Reading a Minibinder Interface on an ArsR-Family Regulator

A tryptophan on one of the target's helices gives this site its character: a large, flat aromatic side chain that a binder can cover, with leucines to one side and charged residues close by. The target is a DNA-binding transcriptional regulator of the ArsR family, and the binder is an 80-residue minibinder made of three helices. Every structure and every verdict here is computed, resting on how well the interface of a predicted complex scores; nothing has been measured.

Target sequence: MASTFAVLADPHRREILDVLRAGERPVNDLVDWLALTQPAVSKHLRVLREAGLVEVRRDAQRRLYRLRAEPLAEVDAWLAPYRRMWERSLDALEERLDGMDG

Starting binder sequence: SNISEKELDEIFDNVMSFPSKKLFEHAEAIRARIEKMIEEAEEEGSEEAKKKKAELEEIMKELMEIIAEMKAMQEALLSQ

A model of the two together, with the target as the first chain:
């Protein structure tokens, strides 16, 4: 959980995950998309793979990376009560303002 | 696994935008509304308007605390 946030703090790693949301990609697609060097992208992919956020499979002579949703779903579930709490708090303030509007 | 493309999109947006841009935008809209209502109460100047202004200032304090909590949690999570 906590290490997942540290991994996601890097904007390039978030962008890699966003690209992979649309489907499996070989490293060269990610290199083209991010405009980074291949070694830099490969390092990010290693960090993501070690955190369980991506997985790799062999397709003939290339490696395809894909997003693993499970760790993200766990983080989402953990965050959801906080999002609901804050939204309810903001709604309550807005209701008080609505009662004064007039 | 069993997560649909739609579910994945929702999960992704929730995680990557924490605390969400929508929450901060909602809070800022409330702030702007309070500021406008305080200005109107100051122009009116009646005893009822003075009480309304005091309540608006208390609501502003509560709003600022919510914003501070959201920022503190975001910072704590990114520092782990």
């Amino acid at each position: 959980m906590a290490s997942t946030f540290a991994v996601l703090a890097d904007p390039h790693r978030r962008e890699i995950l966003d690209v992979l949301r649309a489907g499996e990609r070989p490293v060269n697609d990610l290199v083209d998309w991010l405009a980074l060097t291949q070694p830099a992208v490969s390092k990010h992919l290693r960090v993501l793979r070690e955190a369980g956020l991506v997985e790799v499979r062999r397709d003939a002579q290339r490696r395809l990376y894909r997003l693993r949703a499970e760790p993200l779903a766990e983080v989402d579930a953990w965050l959801a009560p906080y999002r609901r709490m804050w939204e309810r708090s903001l709604d309550a303030l807005e209701e008080r303002l609505d009662g004064m509007d007039g | 696994s069993n997560i649909s493309e739609k579910e994945l999109d929702e999960i992704f947006d929730n995680v990557m935008s924490f605390p969400s841009k929508k929450l901060f935008e909602h809070a800022e809209a409330i702030r702007a509304r309070i500021e406008k209502m305080i200005e109107e109460a100051e122009e009116e100047g009646s005893e009822e308007a003075k009480k309304k202004k005091a309540e608006l200032e208390e609501i502003m304090k509560e709003l600022m605390e919510i914003i501070a909590e959201m920022k503190a949690m975001q910072e704590a999570l990114l520092s782990q």

The tryptophan is the target's Trp86. In the starting model the binder covers it with Phe18, Pro19, Leu23, Ile66, Glu69, Met70 and Met73. To one side, the binder's first helix lies along the target's Leu17, Arg21, Leu72, Ala73 and Asp76. To the other, its second and third helices cover the target's Leu90, Leu93, Leu97 and Met100. Charged pairs frame these patches: binder Asp9 and Asp13 with target Arg21, binder Arg33 with target Asp98 and Asp101, and binder Glu62 with target Arg96. The starting binder is the first current lead.

1. Glu62, on the binder's third helix, touches the target's Leu93 and forms a salt bridge with its Arg96. What does the replacement Glu62Ser do? It leaves predicted affinity about where it was, so the current lead stays. Serine still touches Leu93 but is uncharged, and the salt bridge goes. The likely reading is that this ion pair, at the edge of the site, adds little to the modelled binding.

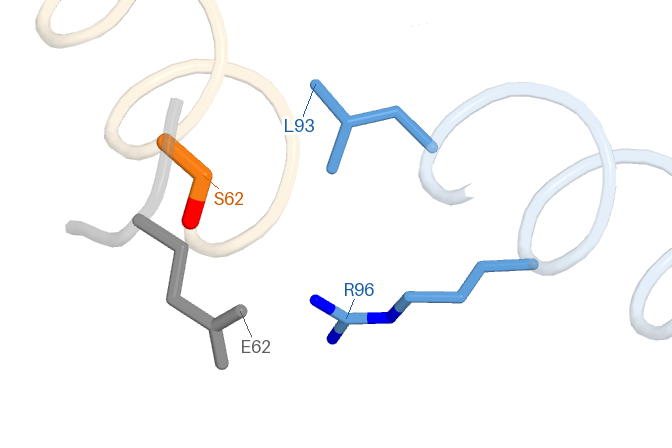
Glu62Ser beside target residues Leu93 and Arg96, with the old side chain gray, the new one orange and the target blue. The close-ups each come from a single predicted structure, whose polar contacts are dashed; the text counts only contacts that most of the models share.

2. Ala27, on the second helix, is a small residue resting on the target's Leu90. Does Ala27Arg, long and charged, change the picture? In silico it performs on a par with the current lead, which is kept. Arg27 still lies against Leu90, perhaps because its carbon chain can cover a leucine much as alanine does. Around it, Pro19 gains a backbone hydrogen bond to the target's Arg83, while His26 loses its hydrogen bond to the target's Glu87.

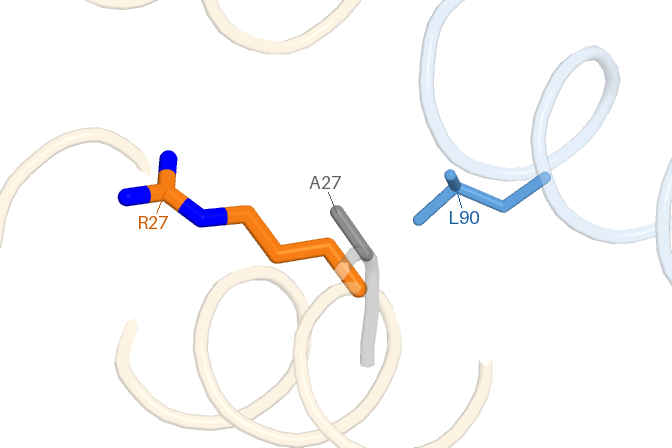
Ala27Arg beside target residue Leu90.

3. What if three contacts shrink or change character together, in Phe12Ala/Arg33Phe/Ile59Ala? The trio is predicted to bind about as tightly as the current lead, which does not change. On the first helix, Ala12 keeps only Arg21 of the three target residues Phe12 covered, losing Leu17 and Asp18. On the second, Phe33 stays on Leu97 but gives up the salt bridges to Asp98 and Asp101. On the third, Ala59 only grazes Leu93, Arg96 and Leu97. So much lost contact would suggest a cost, and the contacts do not explain why none appears.

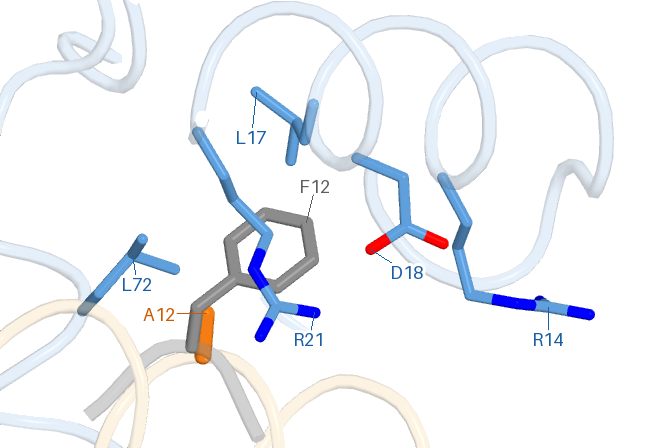
Phe12Ala beside target residues Arg14, Leu17, Asp18, Arg21 and Leu72.

4. Back at position 62, does it matter if the acid is kept but shortened, as in Glu62Asp? By the model, this binder is neither more nor less likely to bind, and the current lead holds. Asp62 keeps the salt bridge with the target's Arg96 but no longer reaches Leu93, as its shorter side chain might lead one to expect. Serine kept the leucine and lost the charge; aspartate does the opposite, and neither shifts the prediction.

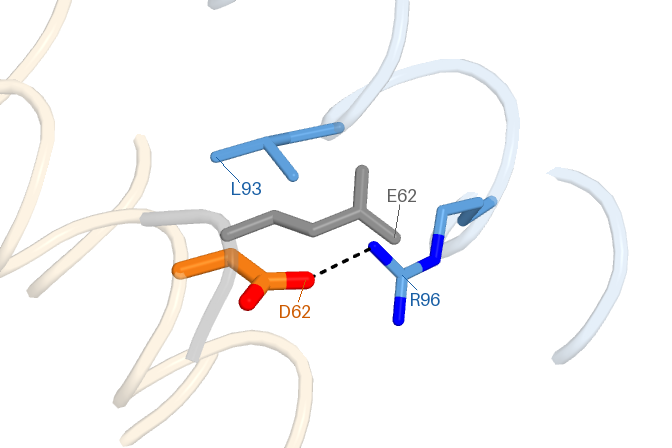
Glu62Asp beside target residues Leu93 and Arg96.

5. How does Met16Tyr/Lys52Leu/Leu63Tyr fare, with two tyrosines and a leucine arriving at once? It comes out level in the prediction, and the current lead remains. Tyr16, on the first helix, leaves the target's Leu17 but hydrogen-bonds to the backbone of Arg14. Leu52, on the third, still covers Met100 without lysine's hydrogen bond to that residue's backbone. Tyr63 adds Leu90 to Leu93. Tyrosine's hydroxyl and larger ring plausibly account for the new contacts, which seem to balance the losses.

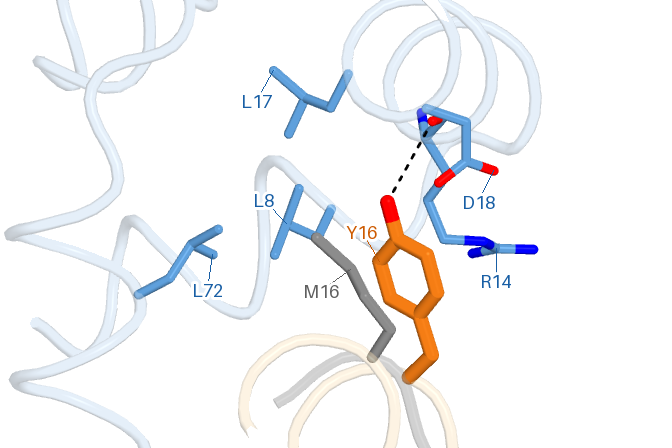
Met16Tyr beside target residues Leu8, Arg14, Leu17, Asp18 and Leu72.

6. Can the greasy middle of the interface accept charge, as in Ala27Met/Leu63Lys/Met70Glu? Predicted affinity barely moves, and the current lead is retained. Met27 rests on the target's Leu90 as alanine did, and Glu70 still lies against Trp86. Lys63, by contrast, merely brushes Leu90 and Leu93, while Phe18 and Pro19 lose their hold on Trp86. A charged lysine is a poor match for leucines, so something else may be compensating, though three replacements made together cannot show what.

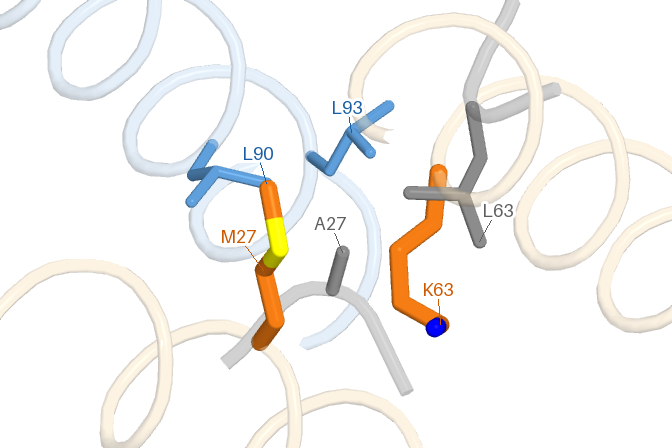
Leu63Lys and Ala27Met beside target residues Leu90 and Leu93.

7. Gln80 is the binder's last residue, in a loose tail that only skims the target's Ala2 and Ala6. Does Gln80Asn matter? Not to any visible degree: it ties with the current lead in silico and is not carried forward. Asn80, one carbon shorter, skims Ala6 alone. His26 also loses its hydrogen bond to the target's Glu87. A residue with so little contact probably has little influence to lose.

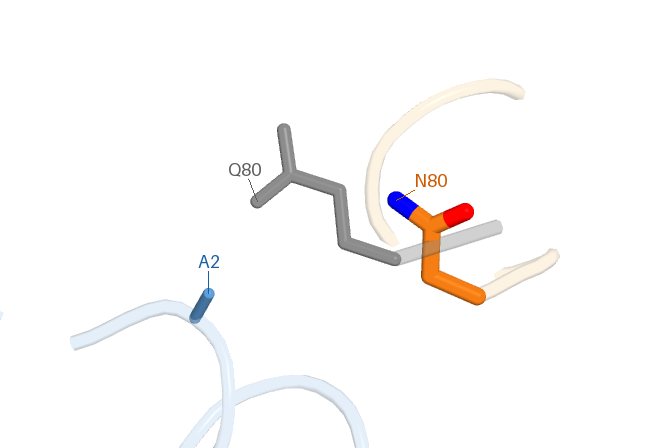
Gln80Asn beside target residue Ala2.

8. Lys52, on the third helix, covers the target's Met100 and hydrogen-bonds to its backbone. Which counts for more, if Lys52Ile keeps one and drops the other? The prediction shows no clear difference, and the current lead stands. Ile52 still covers Met100, but it has no polar group with which to make the hydrogen bond. The hydrophobic contact may be enough at this spot, which also fits the leucine tried here in trial 5.

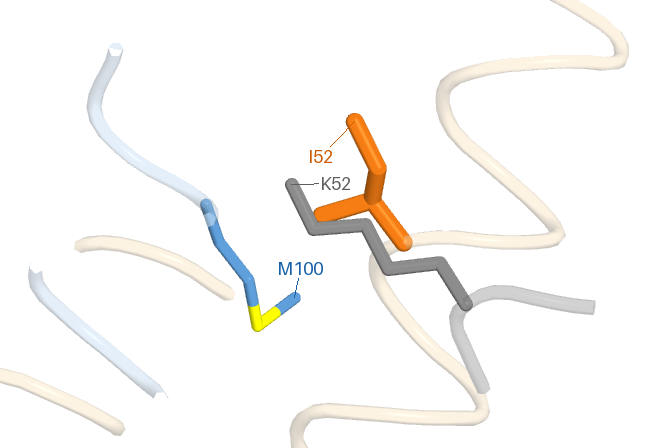
Lys52Ile beside target residue Met100.

9. What follows from Phe12Glu/Lys52Trp/Met73Leu, which puts an acid where an aromatic ring sat? The binder is predicted to bind neither more tightly nor more weakly, and the current lead is unchanged. Glu12 forms a salt bridge with the target's Arg21 but brings its negative charge close to Asp18, and attraction and repulsion may roughly cancel. Trp52 remains on Met100. Leu73 keeps Tyr82 and Trp86 but lets go of Trp78.

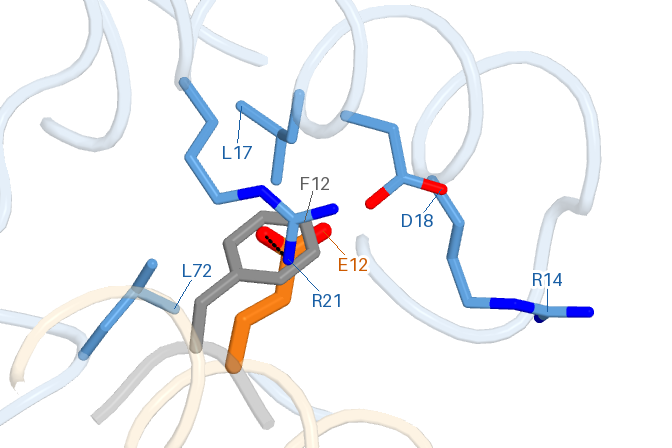
Phe12Glu beside target residues Arg14, Leu17, Asp18, Arg21 and Leu72.

10. And if position 12 becomes histidine, in Phe12His/Glu62Thr/Gln80His? This combination matches the current lead in the prediction without displacing it. His12 hydrogen-bonds to the target's Asp18 and Arg21 but leaves Leu17, a fair exchange for a smaller, more polar ring. Thr62 keeps Leu93 and loses the salt bridge with Arg96, which the binder's Glu55 now picks up. His80 only grazes Ala6 and Ala9.

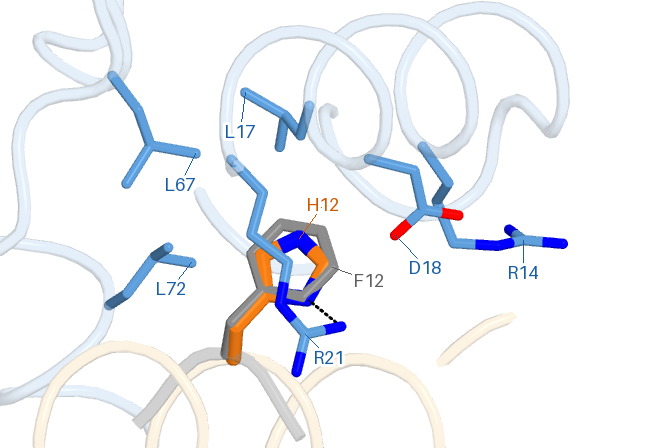
Phe12His beside target residues Arg14, Leu17, Asp18, Arg21, Leu67 and Leu72.

11. Does Glu62Ala, which removes every polar atom from that side chain, finally expose a need for the charge? No: predicted affinity stays much the same, and so does the current lead. Ala62 touches the target's Leu93, and binder Glu55 again forms a salt bridge with Arg96. That substitute may help here, but serine showed no such rescue and fared no differently, so the charge at 62 looks dispensable in the model.

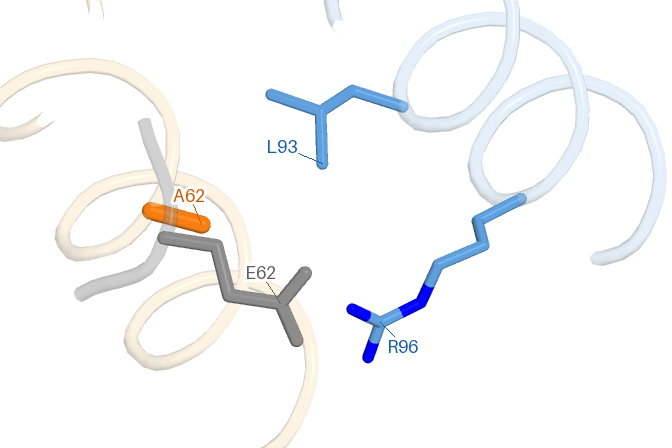
Glu62Ala beside target residues Leu93 and Arg96.

12. Phe18 sits in the loop between the first two helices, against the target's Leu79 and Trp86. What does Phe18Met do, as a lone replacement? It comes out ahead in the prediction and becomes the current lead. Met18 keeps Leu79, exchanges Trp86 for Phe5, and is accompanied by new contacts: Pro19's backbone hydrogen-bonds to the target's Arg83, Ser20 touches Arg83, and Met73 reaches Leu79. A slim, flexible methionine probably suits this crowded turn better than a rigid ring.

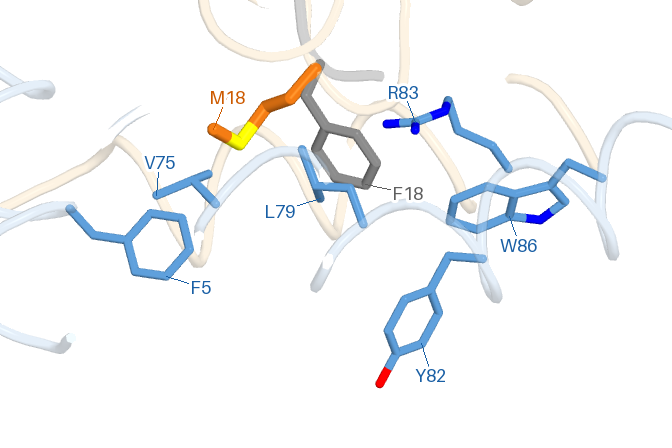
Phe18Met beside target residues Phe5, Val75, Leu79, Tyr82, Arg83 and Trp86.

13. With Met18 in place, what does Phe12Met/His26Gln/Ile66Thr add? This binder is predicted to bind more tightly than the current lead and takes its place. Met12 lies on the target's Leu17, Arg21, Leu67 and Leu72, giving up Asp18. Gln26 stays on Leu90 and hydrogen-bonds to Asp91 and Glu94, no longer to Glu87. Thr66, smaller than isoleucine, keeps Trp86 and Leu90 but drops Ser89 and Leu93. Methionine's fit among leucines may contribute, but the gain belongs to the trio, and no single replacement can claim it.

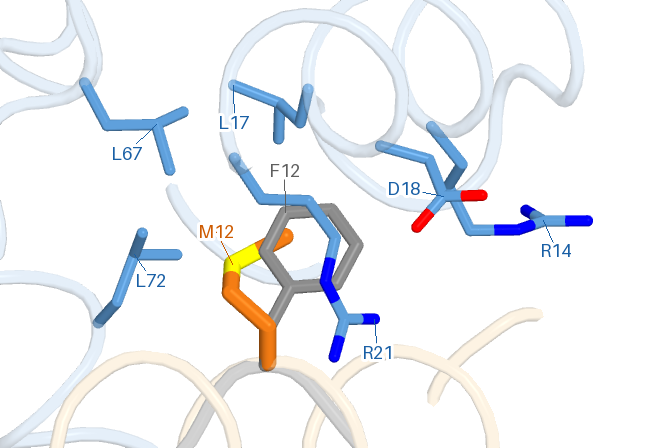
Phe12Met beside target residues Arg14, Leu17, Asp18, Arg21, Leu67 and Leu72.

14. Glu39 lies on the second helix, away from the target. Does reversing its charge, with Glu39Lys, have any effect? The model sees no meaningful change, and the current lead continues. Neither glutamate nor lysine makes a lasting contact with the target, so distance is the simplest explanation.

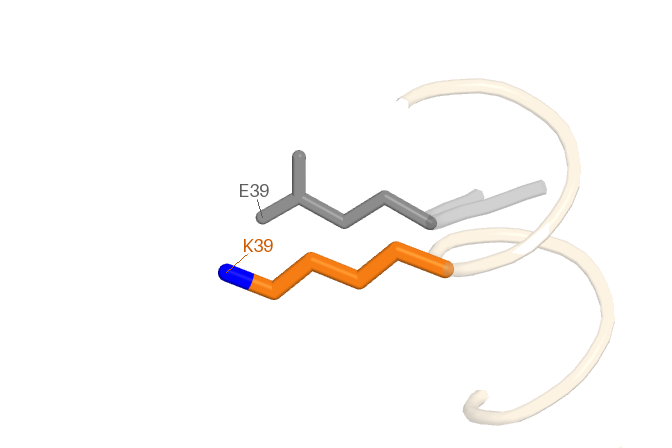
Glu39Lys, with the old binder laid onto the new pose and no target residue close enough to be drawn.

15. Ile11 and Val15 face the target from the first helix. What becomes of Ile11Leu/Val15Thr/Ala27Met? It comes out behind in the prediction and is set aside. Leu11 holds Leu72, Ala73 and Asp76 and adds Ala69. Thr15 leaves the target's Leu8 but touches Leu72, Val75 and Asp76, and Met27 still covers Leu90. The losses lie nearby: binder Leu8 leaves Leu67 and Ala69, and Asp9 loses its backbone hydrogen bond to Arg21. Threonine's polarity in a greasy seam may be part of the trouble, but the trial does not isolate it.

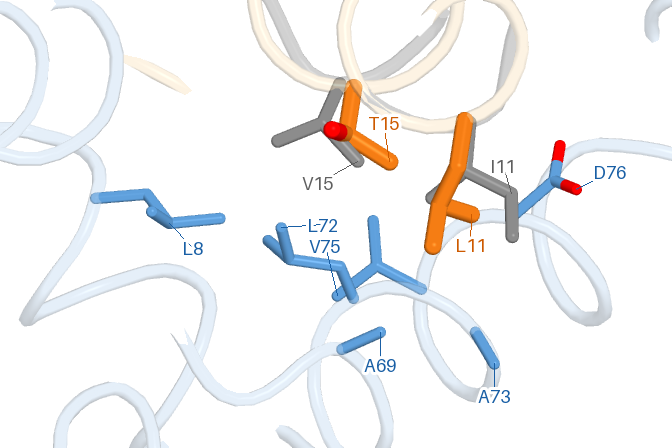
Ile11Leu and Val15Thr beside target residues Leu8, Ala69, Leu72, Ala73, Val75 and Asp76.

16. What happens with Asn14Asp/Met16Lys/Thr66Ile, which brings two charges to the first helix and restores isoleucine on the third? The trio underperforms in silico, leaving the current lead as it was. Asp14 gains a salt bridge with the target's Arg83 but sets like charge near Asp76, where asparagine had made a hydrogen bond. Lys16 pairs with Asp18 and abandons Arg14 and Leu17. Ile66 regains Ser89 while keeping Trp86 and Leu90. Repulsion at Asp76 is one plausible cost, though the three effects cannot be separated.

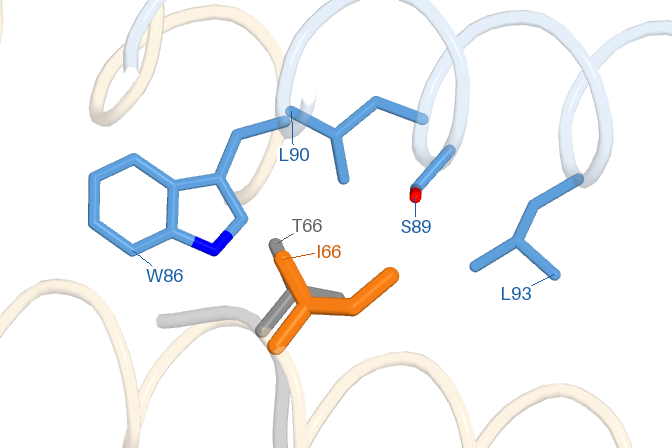
Thr66Ile beside target residues Trp86, Ser89, Leu90 and Leu93.

17. Phe24, on the second helix, makes no lasting contact with the target. Is Phe24Trp, a still larger aromatic, felt at the interface? Hardly: the binder is about as likely to bind, by the model, and the current lead is kept. Trp24 does not reach the target either, although neighboring Ala27 loses its contact with Leu90. An aromatic ring presumably helps only where it has something to cover.

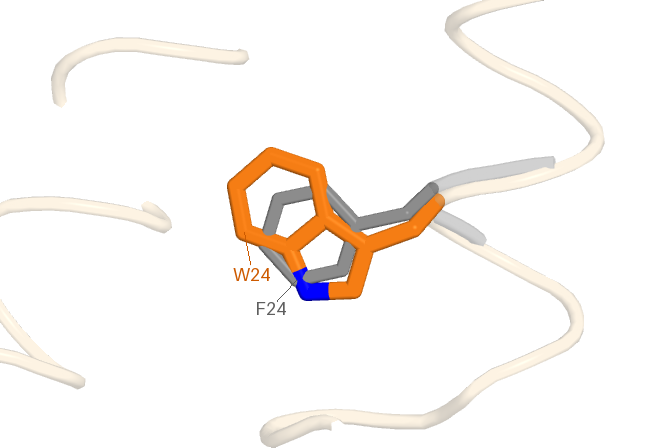
Phe24Trp, with no target residue close enough to be drawn.

18. Arg33 reaches the target's Asp98 and Asp101 with salt bridges, hydrogen-bonds to the backbone of Leu97 and lies on its side chain. How much is lost with Ser1Ala/Arg33Asn/Glu58Asp? Nothing clear: predicted affinity is roughly unchanged, and the replacements are not adopted. Asn33, shorter and uncharged, barely meets Leu97. Ala1 loses a faint touch on Glu70, while Asp58 forms a salt bridge with Arg96 that Glu58 did not make. That new ion pair may offset some of the loss.

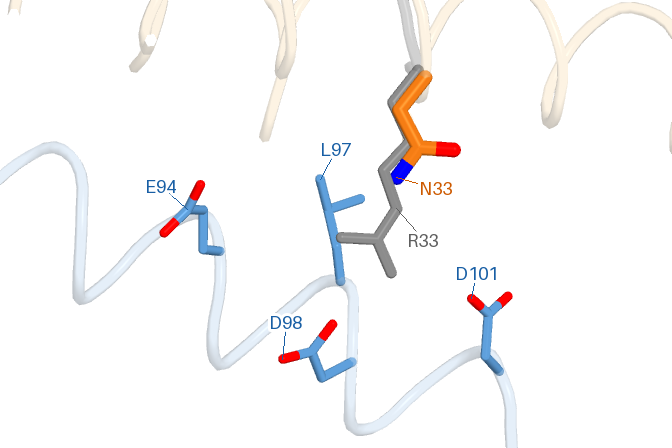
Arg33Asn beside target residues Glu94, Leu97, Asp98 and Asp101.

The best design overall is therefore the one from trial 13, which carries Phe12Met, Phe18Met, His26Gln and Ile66Thr and is predicted to bind more tightly than the starting binder.

Final binder sequence: SNISEKELDEIMDNVMSMPSKKLFEQAEAIRARIEKMIEEAEEEGSEEAKKKKAELEEIMKELMETIAEMKAMQEALLSQ

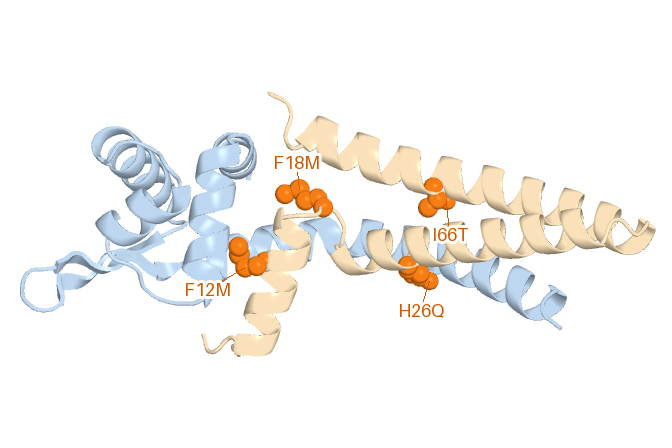
The whole final complex, with the target pale blue, the binder pale orange and the side chains that differ from the start shown as orange spheres.

What does this target want from a binder? The predictions favor a broad, mostly hydrophobic surface laid across Trp86 and the leucines beside it. The clearest lesson is at position 18, where methionine alone improves on phenylalanine: the turn near Phe5 and Leu79 favors a flexible, greasy side chain. Methionine at 12, glutamine at 26 and threonine at 66 are favored as a set. At 12, alanine, glutamate and histidine, each tried in company, bring no gain.

Along the first helix, the model's contacts call for hydrophobic side chains at 11, 15 and 16 and a neutral hydrogen-bonding one at 14, beside Asp76. The two losing trios both disturb this stretch, so caution is wise with a polar residue at 15, an acid at 14 or a lysine at 16, though none has been shown to do harm alone.

Elsewhere the site is forgiving. Position 52 seems to need only something that covers Met100, and position 27 accepts arginine. Position 62 tolerates the loss of its salt bridge with Arg96, and position 33, within a group of replacements, tolerates the loss of its pairs with Asp98 and Asp101. Charge at these edges is thus an option rather than a requirement. Positions 24, 39 and 80, which hardly meet the target or miss it altogether, offer little to gain. The predictions favor spending effort where a side chain meets Trp86, the leucines or the crowded turn, and avoiding changes that place like charges together or polar groups against greasy ones without a partner.